Reading nanobody mutations against a ketosteroid isomerase-like protein

An arginine projects from a helix of the ketosteroid isomerase-like protein of Geodermatophilus tzadiensis, in a site that mixes charged side chains with nonpolar patches. This protein is the target, and the binder is a nanobody. All structures here are modelled, and all effects on binding are computed from them rather than measured.

Target sequence: MGLEQLVVDFFGRVRAGDRVGARALWAPDAVWHITGSHHLTGDHRIDAYLDLLGEWFRDHPDYRGEWVSSQSHGDDFVVVHARTTGGDRPGTATVLLVYRVADGLLQEGWALFADPRYPA

Starting nanobody: QVQLQESGGGLVQAGDSLRLSCAASGRNFIVVLMGWFRQAPGKEREFVAASGIYTSYADSVKGRFTISRNNAKNTVYLQMNSLKPEDTAVYYCVAYTLERNPRTGNNILREYWGQGTQVTVSS

Predicted starting complex, target first:
Amino acid sequence: MGLEQLVVDFFGRVRAGDRVGARALWAPDAVWHITGSHHLTGDHRIDAYLDLLGEWFRDHPDYRGEWVSSQSHGDDFVVVHARTTGGDRPGTATVLLVYRVADGLLQEGWALFADPRYPA
Amino acid sequence: QVQLQESGGGLVQAGDSLRLSCAASGRNFIVVLMGWFRQAPGKEREFVAASGIYTSYADSVKGRFTISRNNAKNTVYLQMNSLKPEDTAVYYCVAYTLERNPRTGNNILREYWGQGTQVTVSS
């Protein structure tokens, strides 16, 4: 199983609304980081982050993410280039998603938005 | 490109069983996650079951539905037992793949949906 397949499985479960299945792919103490200077910026325990994602998709049914490309780096990182549309603003936004993997589980993740005020 | 072919829907009585199947076909892809959603008239689409690194079910179908997968055929099955009128919906197969862009060498996630198959459970 490649590192990128773990991330694809996670993405698919989030899109499917499979909260329990999505959580199972992360280590118990996993953390998600959102960079920038907006109201969601900060470090989130993975349970809190998954709750934020669920609320976001419920509140923004027009929100779309397009997976432009991905690469694995070494044995422990996956980088995803994505473009998003919908939600609270018109147009598209570029985001880089970085995942750290160890022991077959997602350990840590980062959302790096090209506009540091996004997703406001 | 990947295509999904669904089959197995129909009209049954409460308490009956049905088995849905969905096959993914195409070239140069890895199917990572396959699953099923359903949508009843006037309701939001809801998750039913998924098979990937782990198998998971919505609470409403646990113990009654079983998802299984034949990886050699890229085919997923949904065995639906003890059907209830509340299970009436259009059932959609979904697949999430990892595909390589031959021009750039980058990997791409794709999402594919089947056409849907009607399951109707009469009381």

Numbering runs sequentially along each chain, without an antibody scheme. The nanobody's CDR1 loop lies against the helix bearing target Arg13, CDR2 hydrogen-bonds to that arginine, and CDR3 reaches the strand containing target Trp67. Each design mutates the reference, meaning the best nanobody so far, and is compared with it.

Does mutating isoleucine 53 to valine diminish binding? No, predicted binding is undiminished. In CDR2, Ile53 rests against target Met1, Leu6, Asp9 and Leu25, with a backbone hydrogen bond to Asp9. The shorter valine loses Met1 and Leu6 but keeps the rest, which apparently suffices. The reference stays.

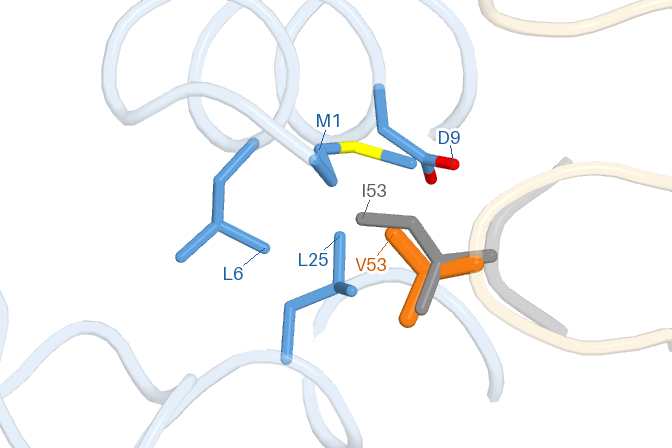
Isoleucine 53 to valine near target Met1, Leu6, Asp9 and Leu25, with the old side chain gray, the new one orange and target residues blue. Here and below, any dashes link polar atoms that lie close in one sampled model; a bond that most other predictions lack is treated as absent in the text.

Would changing serine 56 to histidine improve on the reference? No, it is a large predicted setback. Ser56, in CDR2, hydrogen-bonds to target Arg13 and Asp18. The histidine design has no reliable modelled pose, perhaps because a ring cannot fit where the small hydroxyl bridges these charges.

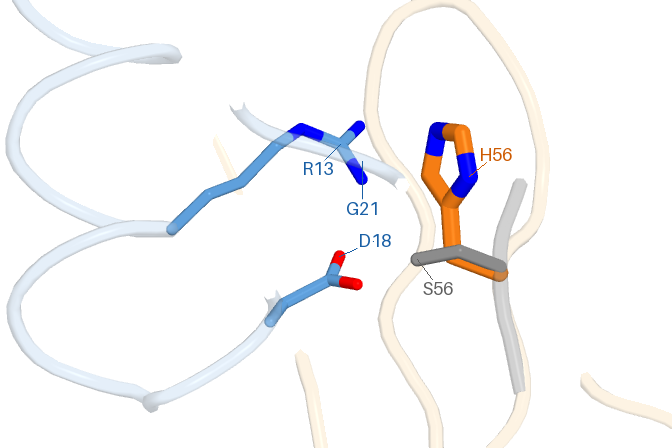
Serine 56 to histidine, overlaid on the earlier pose near target Arg13 and Asp18.

Would I regret ordering isoleucine 53 to asparagine? Probably, since predicted binding gets worse. Asparagine keeps the backbone bond to target Asp9 but loses all of isoleucine's packing. A short polar side chain seems a poor partner for the nonpolar surface around target Leu25.

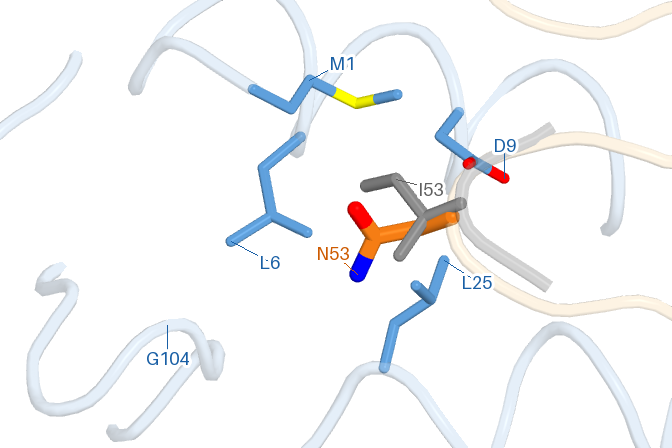
Isoleucine 53 to asparagine near target Met1, Leu6, Asp9 and Leu25.

Does tyrosine 54 to aspartate sacrifice binding strength? Yes, a great deal, by prediction. In CDR2, Tyr54 lies against target Ala24 and Leu25 while its backbone bonds to Arg13. The aspartate design cannot be placed with confidence, plausibly because a short, charged group replaces the ring covering that nonpolar patch.

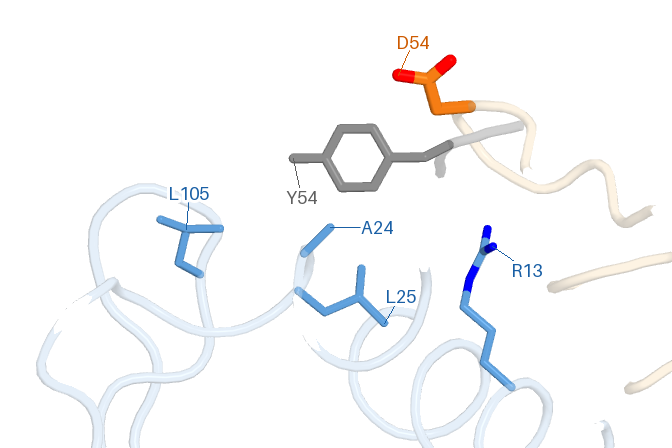
Tyrosine 54 to aspartate, overlaid on the earlier pose near target Arg13, Ala24 and Leu25.

Does tyrosine 54 to phenylalanine make the nanobody bind more tightly or more loosely? Far more loosely, the prediction says, and no dependable pose emerges. Only the hydroxyl is removed, so a ring alone seems insufficient. Tyrosine's modelled contacts do not explain the size of the loss.

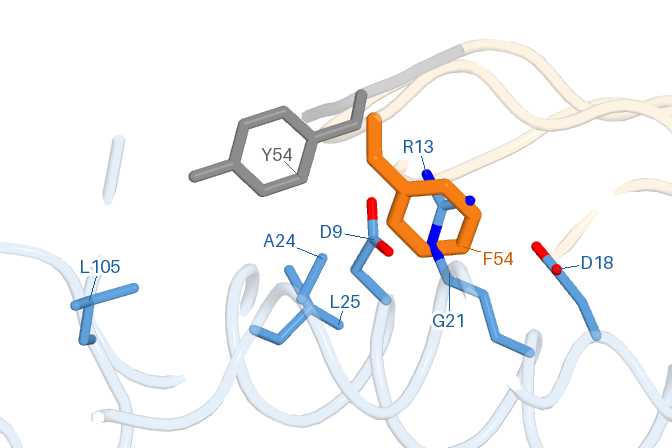
Tyrosine 54 to phenylalanine, overlaid on the earlier pose near target Arg13, Gly21, Ala24 and Leu25.

Will glutamate 111 to arginine let the binder engage more strongly? No, it is expected to engage much less strongly. Glu111, in CDR3, only grazes target Arg15, but reversing its charge would bring like charges together. That repulsion may be why the model finds no convincing pose.

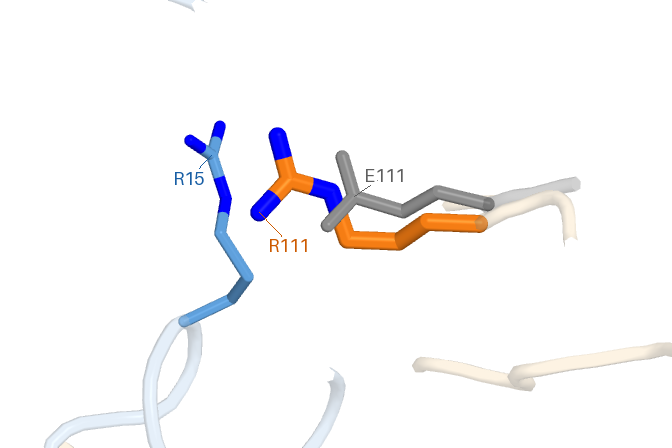
Glutamate 111 to arginine, overlaid on the earlier pose near target Arg15.

Is binding diminished by leucine 109 to glutamate? No, computed binding is about the same. In CDR3, Leu109 contacts target Val8, Phe11 and Trp67. With glutamate the pose shifts, and the residue instead hydrogen-bonds to the backbone of target Gly65. The binder gains contacts with Phe11, Ala16 and Gly17 elsewhere, while its Val32 leaves Gln5 and Asp9 and its Ile53 leaves Leu25. These changes seem to cancel, and the reference stays.

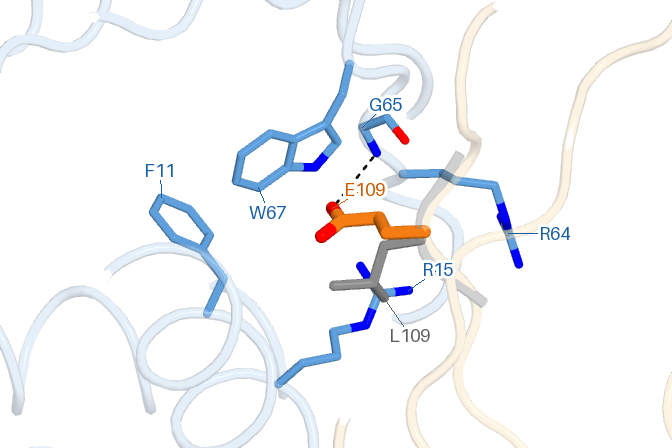
Leucine 109 to glutamate near target Phe11, Gly65 and Trp67, with the old binder overlaid on the new pose.

Would combining isoleucine 30 to valine, valine 32 to leucine, tyrosine 54 to arginine and asparagine 107 to arginine improve the binder? No, the predicted setback is large, with no trustworthy pose. In CDR1, Ile30 skims target Gln5, and Val32 sits against Gln5, Val8 and Asp9. In CDR3, Asn107 bonds to target Glu4, Trp67 and Ser70. Larger residues might crowd these contacts, and Tyr54's ring is gone, but no single mutation can be blamed.

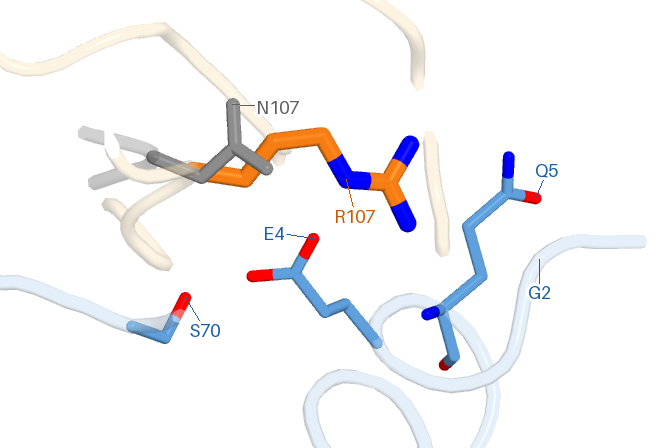
Asparagine 107 to arginine, overlaid on the earlier pose near target Glu4, Gln5 and Ser70.

Would I regret ordering serine 56 to threonine, tyrosine 96 to leucine, leucine 98 to methionine and asparagine 106 to histidine together? Probably, as predicted binding is far worse and the pose is unresolved. Besides Ser56's bridge, this alters CDR3, where Tyr96 covers target Gly12 and Arg15, Leu98 brushes Glu4, Gln5 and Val8, and Asn106 meets Ser69. Losing the broad tyrosine ring could matter, but is not tested alone.

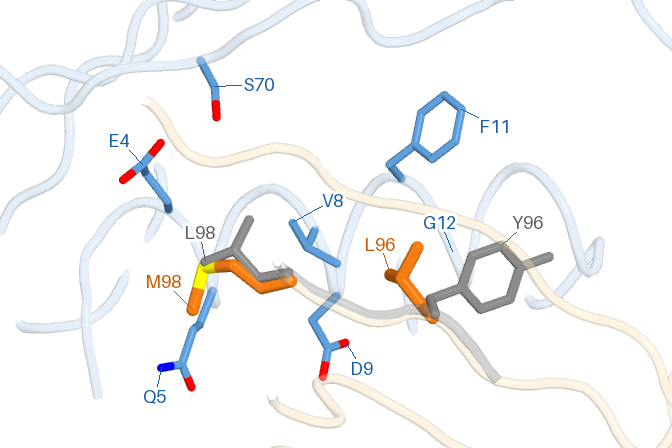
Tyrosine 96 to leucine and leucine 98 to methionine, overlaid on the earlier pose near target Glu4, Val8 and Gly12.

Does leucine 109 to glutamine sacrifice binding strength? No, predicted strength improves, and this design becomes the reference. Glutamine keeps leucine's contacts with target Val8 and Trp67 but drops Phe11, and binder Asn107 loses its backbone bond to Trp67. These losses do not explain the gain. A neutral polar tip may simply suit this spot better than leucine or a charge.

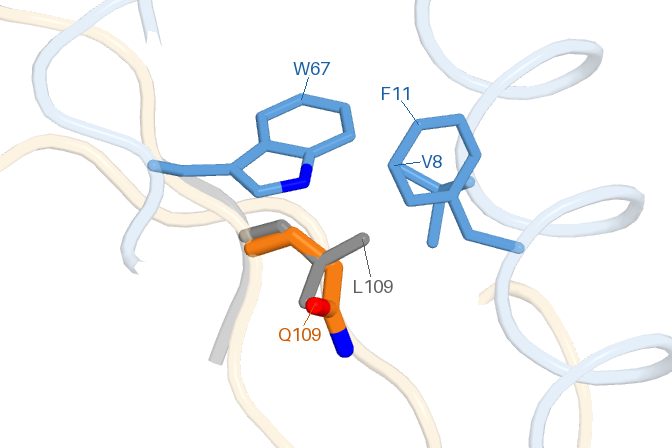
Leucine 109 to glutamine near target Val8, Phe11 and Trp67.

Does tyrosine 54 to histidine give tighter or looser binding? Tighter than the reference, in the model, so it is carried forward. Histidine retains tyrosine's contacts, adds packing against target Arg13 and Gly21, and hydrogen-bonds to Gly21's backbone. Binder Asn107 also regains its bond to Trp67. Given the aspartate and phenylalanine results, this position appears to prefer a ring with a polar group.

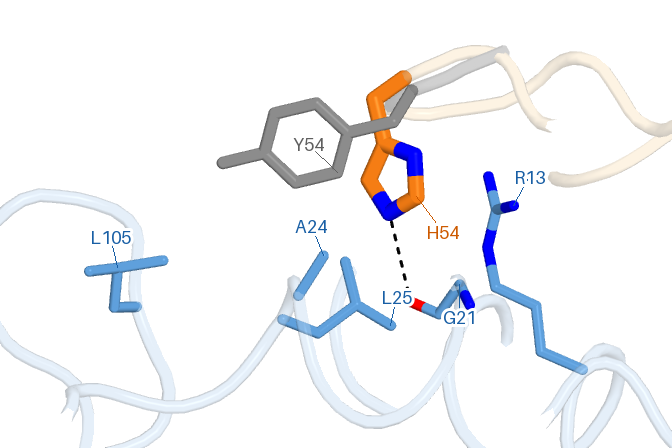
Tyrosine 54 to histidine near target Arg13, Gly21, Ala24 and Leu25.

Will valine 32 to isoleucine, serine 56 to threonine, leucine 98 to arginine and glutamine 109 to arginine together strengthen engagement? No, predicted engagement is much weaker, and no credible pose is found. Binder Val32, Leu98 and Gln109 all lie against target Val8, so added bulk and charge could disrupt that patch. The individual effects cannot be separated.

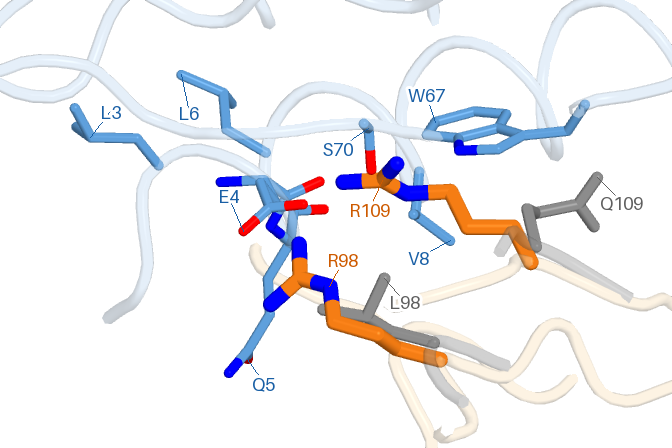
Glutamine 109 to arginine and leucine 98 to arginine, overlaid on the earlier pose near target Glu4, Val8 and Trp67.

Is binding diminished by combining isoleucine 53 to arginine, serine 56 to threonine, asparagine 107 to lysine and isoleucine 108 to valine? No, it is predicted to be enhanced, and all four mutations enter the reference. Arg53 gives up packing against target Leu6 and Asp9, but keeps Met1, Leu25 and the backbone bond to Asp9, and bonds to Gly104's backbone. Thr56 preserves the bridge between target Arg13 and Asp18 and adds packing against Asp18.

In CDR3, Lys107 replaces a hydrogen bond to target Glu4 with a salt bridge, and its backbone holds Ser70 but releases Trp67. Val108 contacts Trp67 as isoleucine did, and binder Asn106 gains a bond to the backbone of target Val68. The credit belongs to the group, though threonine 56 is evidently tolerable despite appearing in two poorly predicted combinations.

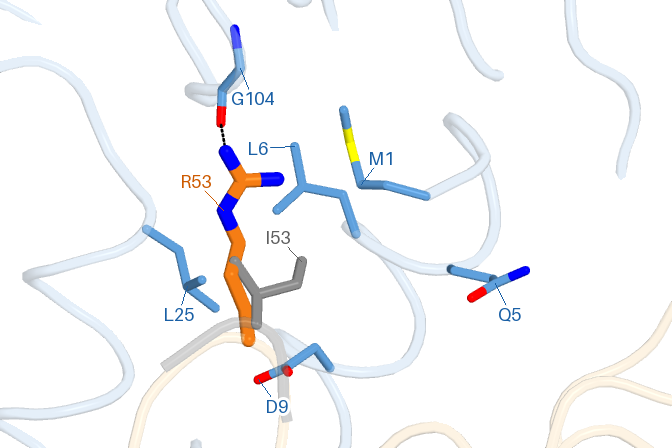
Isoleucine 53 to arginine near target Met1, Asp9, Leu25 and Gly104.

Would threonine 97 to serine improve on the reference? No, it is a lateral change in predicted binding and is not kept. Either CDR3 residue hardly reaches target Val8, so the missing methyl probably has little to do.

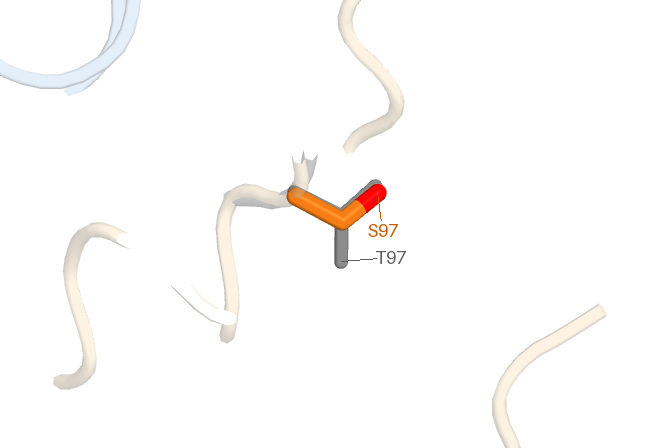
Threonine 97 to serine, with no target residue close enough to draw.

Would I regret ordering arginine 53 to valine? Not really, as expected binding is about unchanged. Valine loses target Gly104, keeps Met1, Leu25 and the backbone bond to Asp9, and adds packing against Asp9. Arginine stays, but its charge appears unnecessary for the preceding gain.

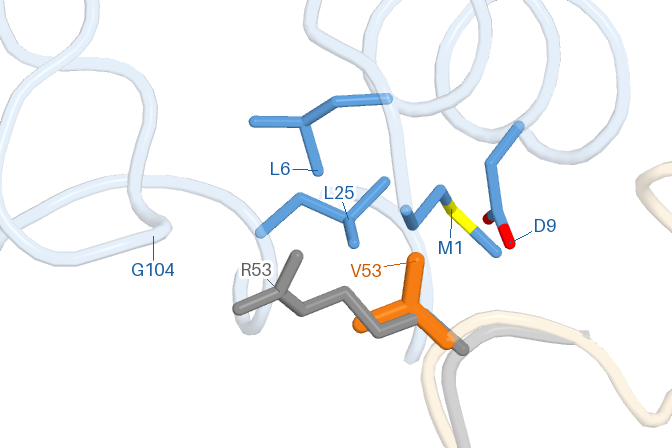
Arginine 53 to valine near target Met1, Asp9, Leu25 and Gly104.

Does isoleucine 30 to leucine sacrifice binding strength? No, computed strength is preserved. Leucine sits more firmly against target Gln5, while binder Arg53 loses touch with Met1. The trade appears even, and the reference stays.

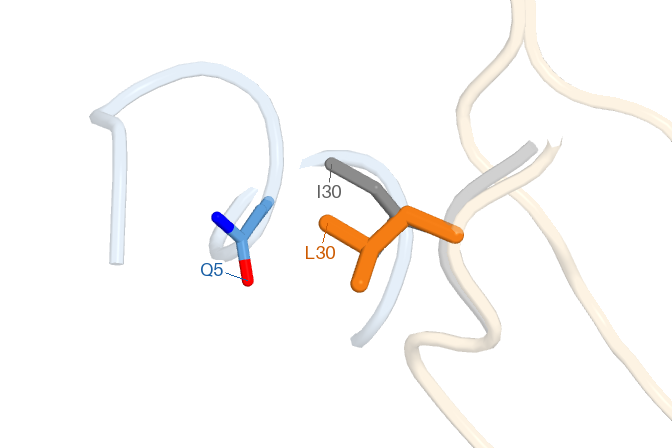
Isoleucine 30 to leucine near target Gln5.

Does serine 51 to alanine tighten or loosen binding? Neither; the design is predicted to bind about as well and is not adopted. Both CDR2 residues only graze target Arg13, suggesting that the hydroxyl contributes little.

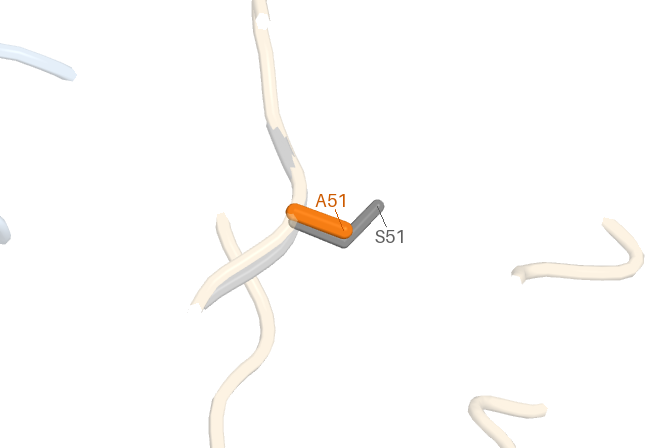
Serine 51 to alanine, with no target residue close enough to draw.

The best design overall carries Arg53, His54, Thr56, Lys107, Val108 and Gln109. It has a confidently modelled interface and is predicted to bind far better than the starting nanobody.

Final nanobody: QVQLQESGGGLVQAGDSLRLSCAASGRNFIVVLMGWFRQAPGKEREFVAASGRHTTYADSVKGRFTISRNNAKNTVYLQMNSLKPEDTAVYYCVAYTLERNPRTGNKVQREYWGQGTQVTVSS

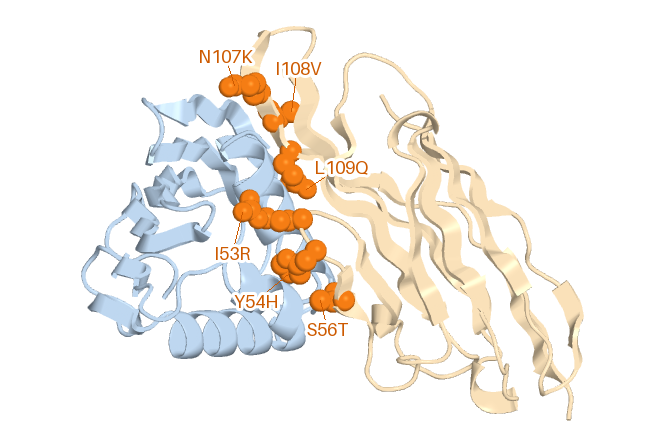
The final complex, with the target pale blue, the binder pale orange and side chains that differ from the start as orange spheres.

The predictions favor a CDR2 fitted around target Arg13. Binder position 54 does best with a polar ring, especially histidine, and 56 with a small hydroxyl side chain bridging Arg13 and Asp18. Position 53 accepts isoleucine, valine or arginine, each offering hydrocarbon to target Leu25.

In CDR3, they favor glutamine at 109 against target Val8 and Trp67, and glutamate at 111, which forms a salt bridge with Arg15 in the final model. Lysine 107 opposite target Glu4 is supported only as part of a group. Binder Val32, Leu33, Phe37, Phe47, Tyr96 and Leu98 supply further packing, while positions 30, 51 and 97 tolerate the conservative mutations tried. The predictions argue against asparagine at 53, aspartate or phenylalanine at 54, histidine at 56, arginine at 111 and, less certainly, added bulk around target Val8.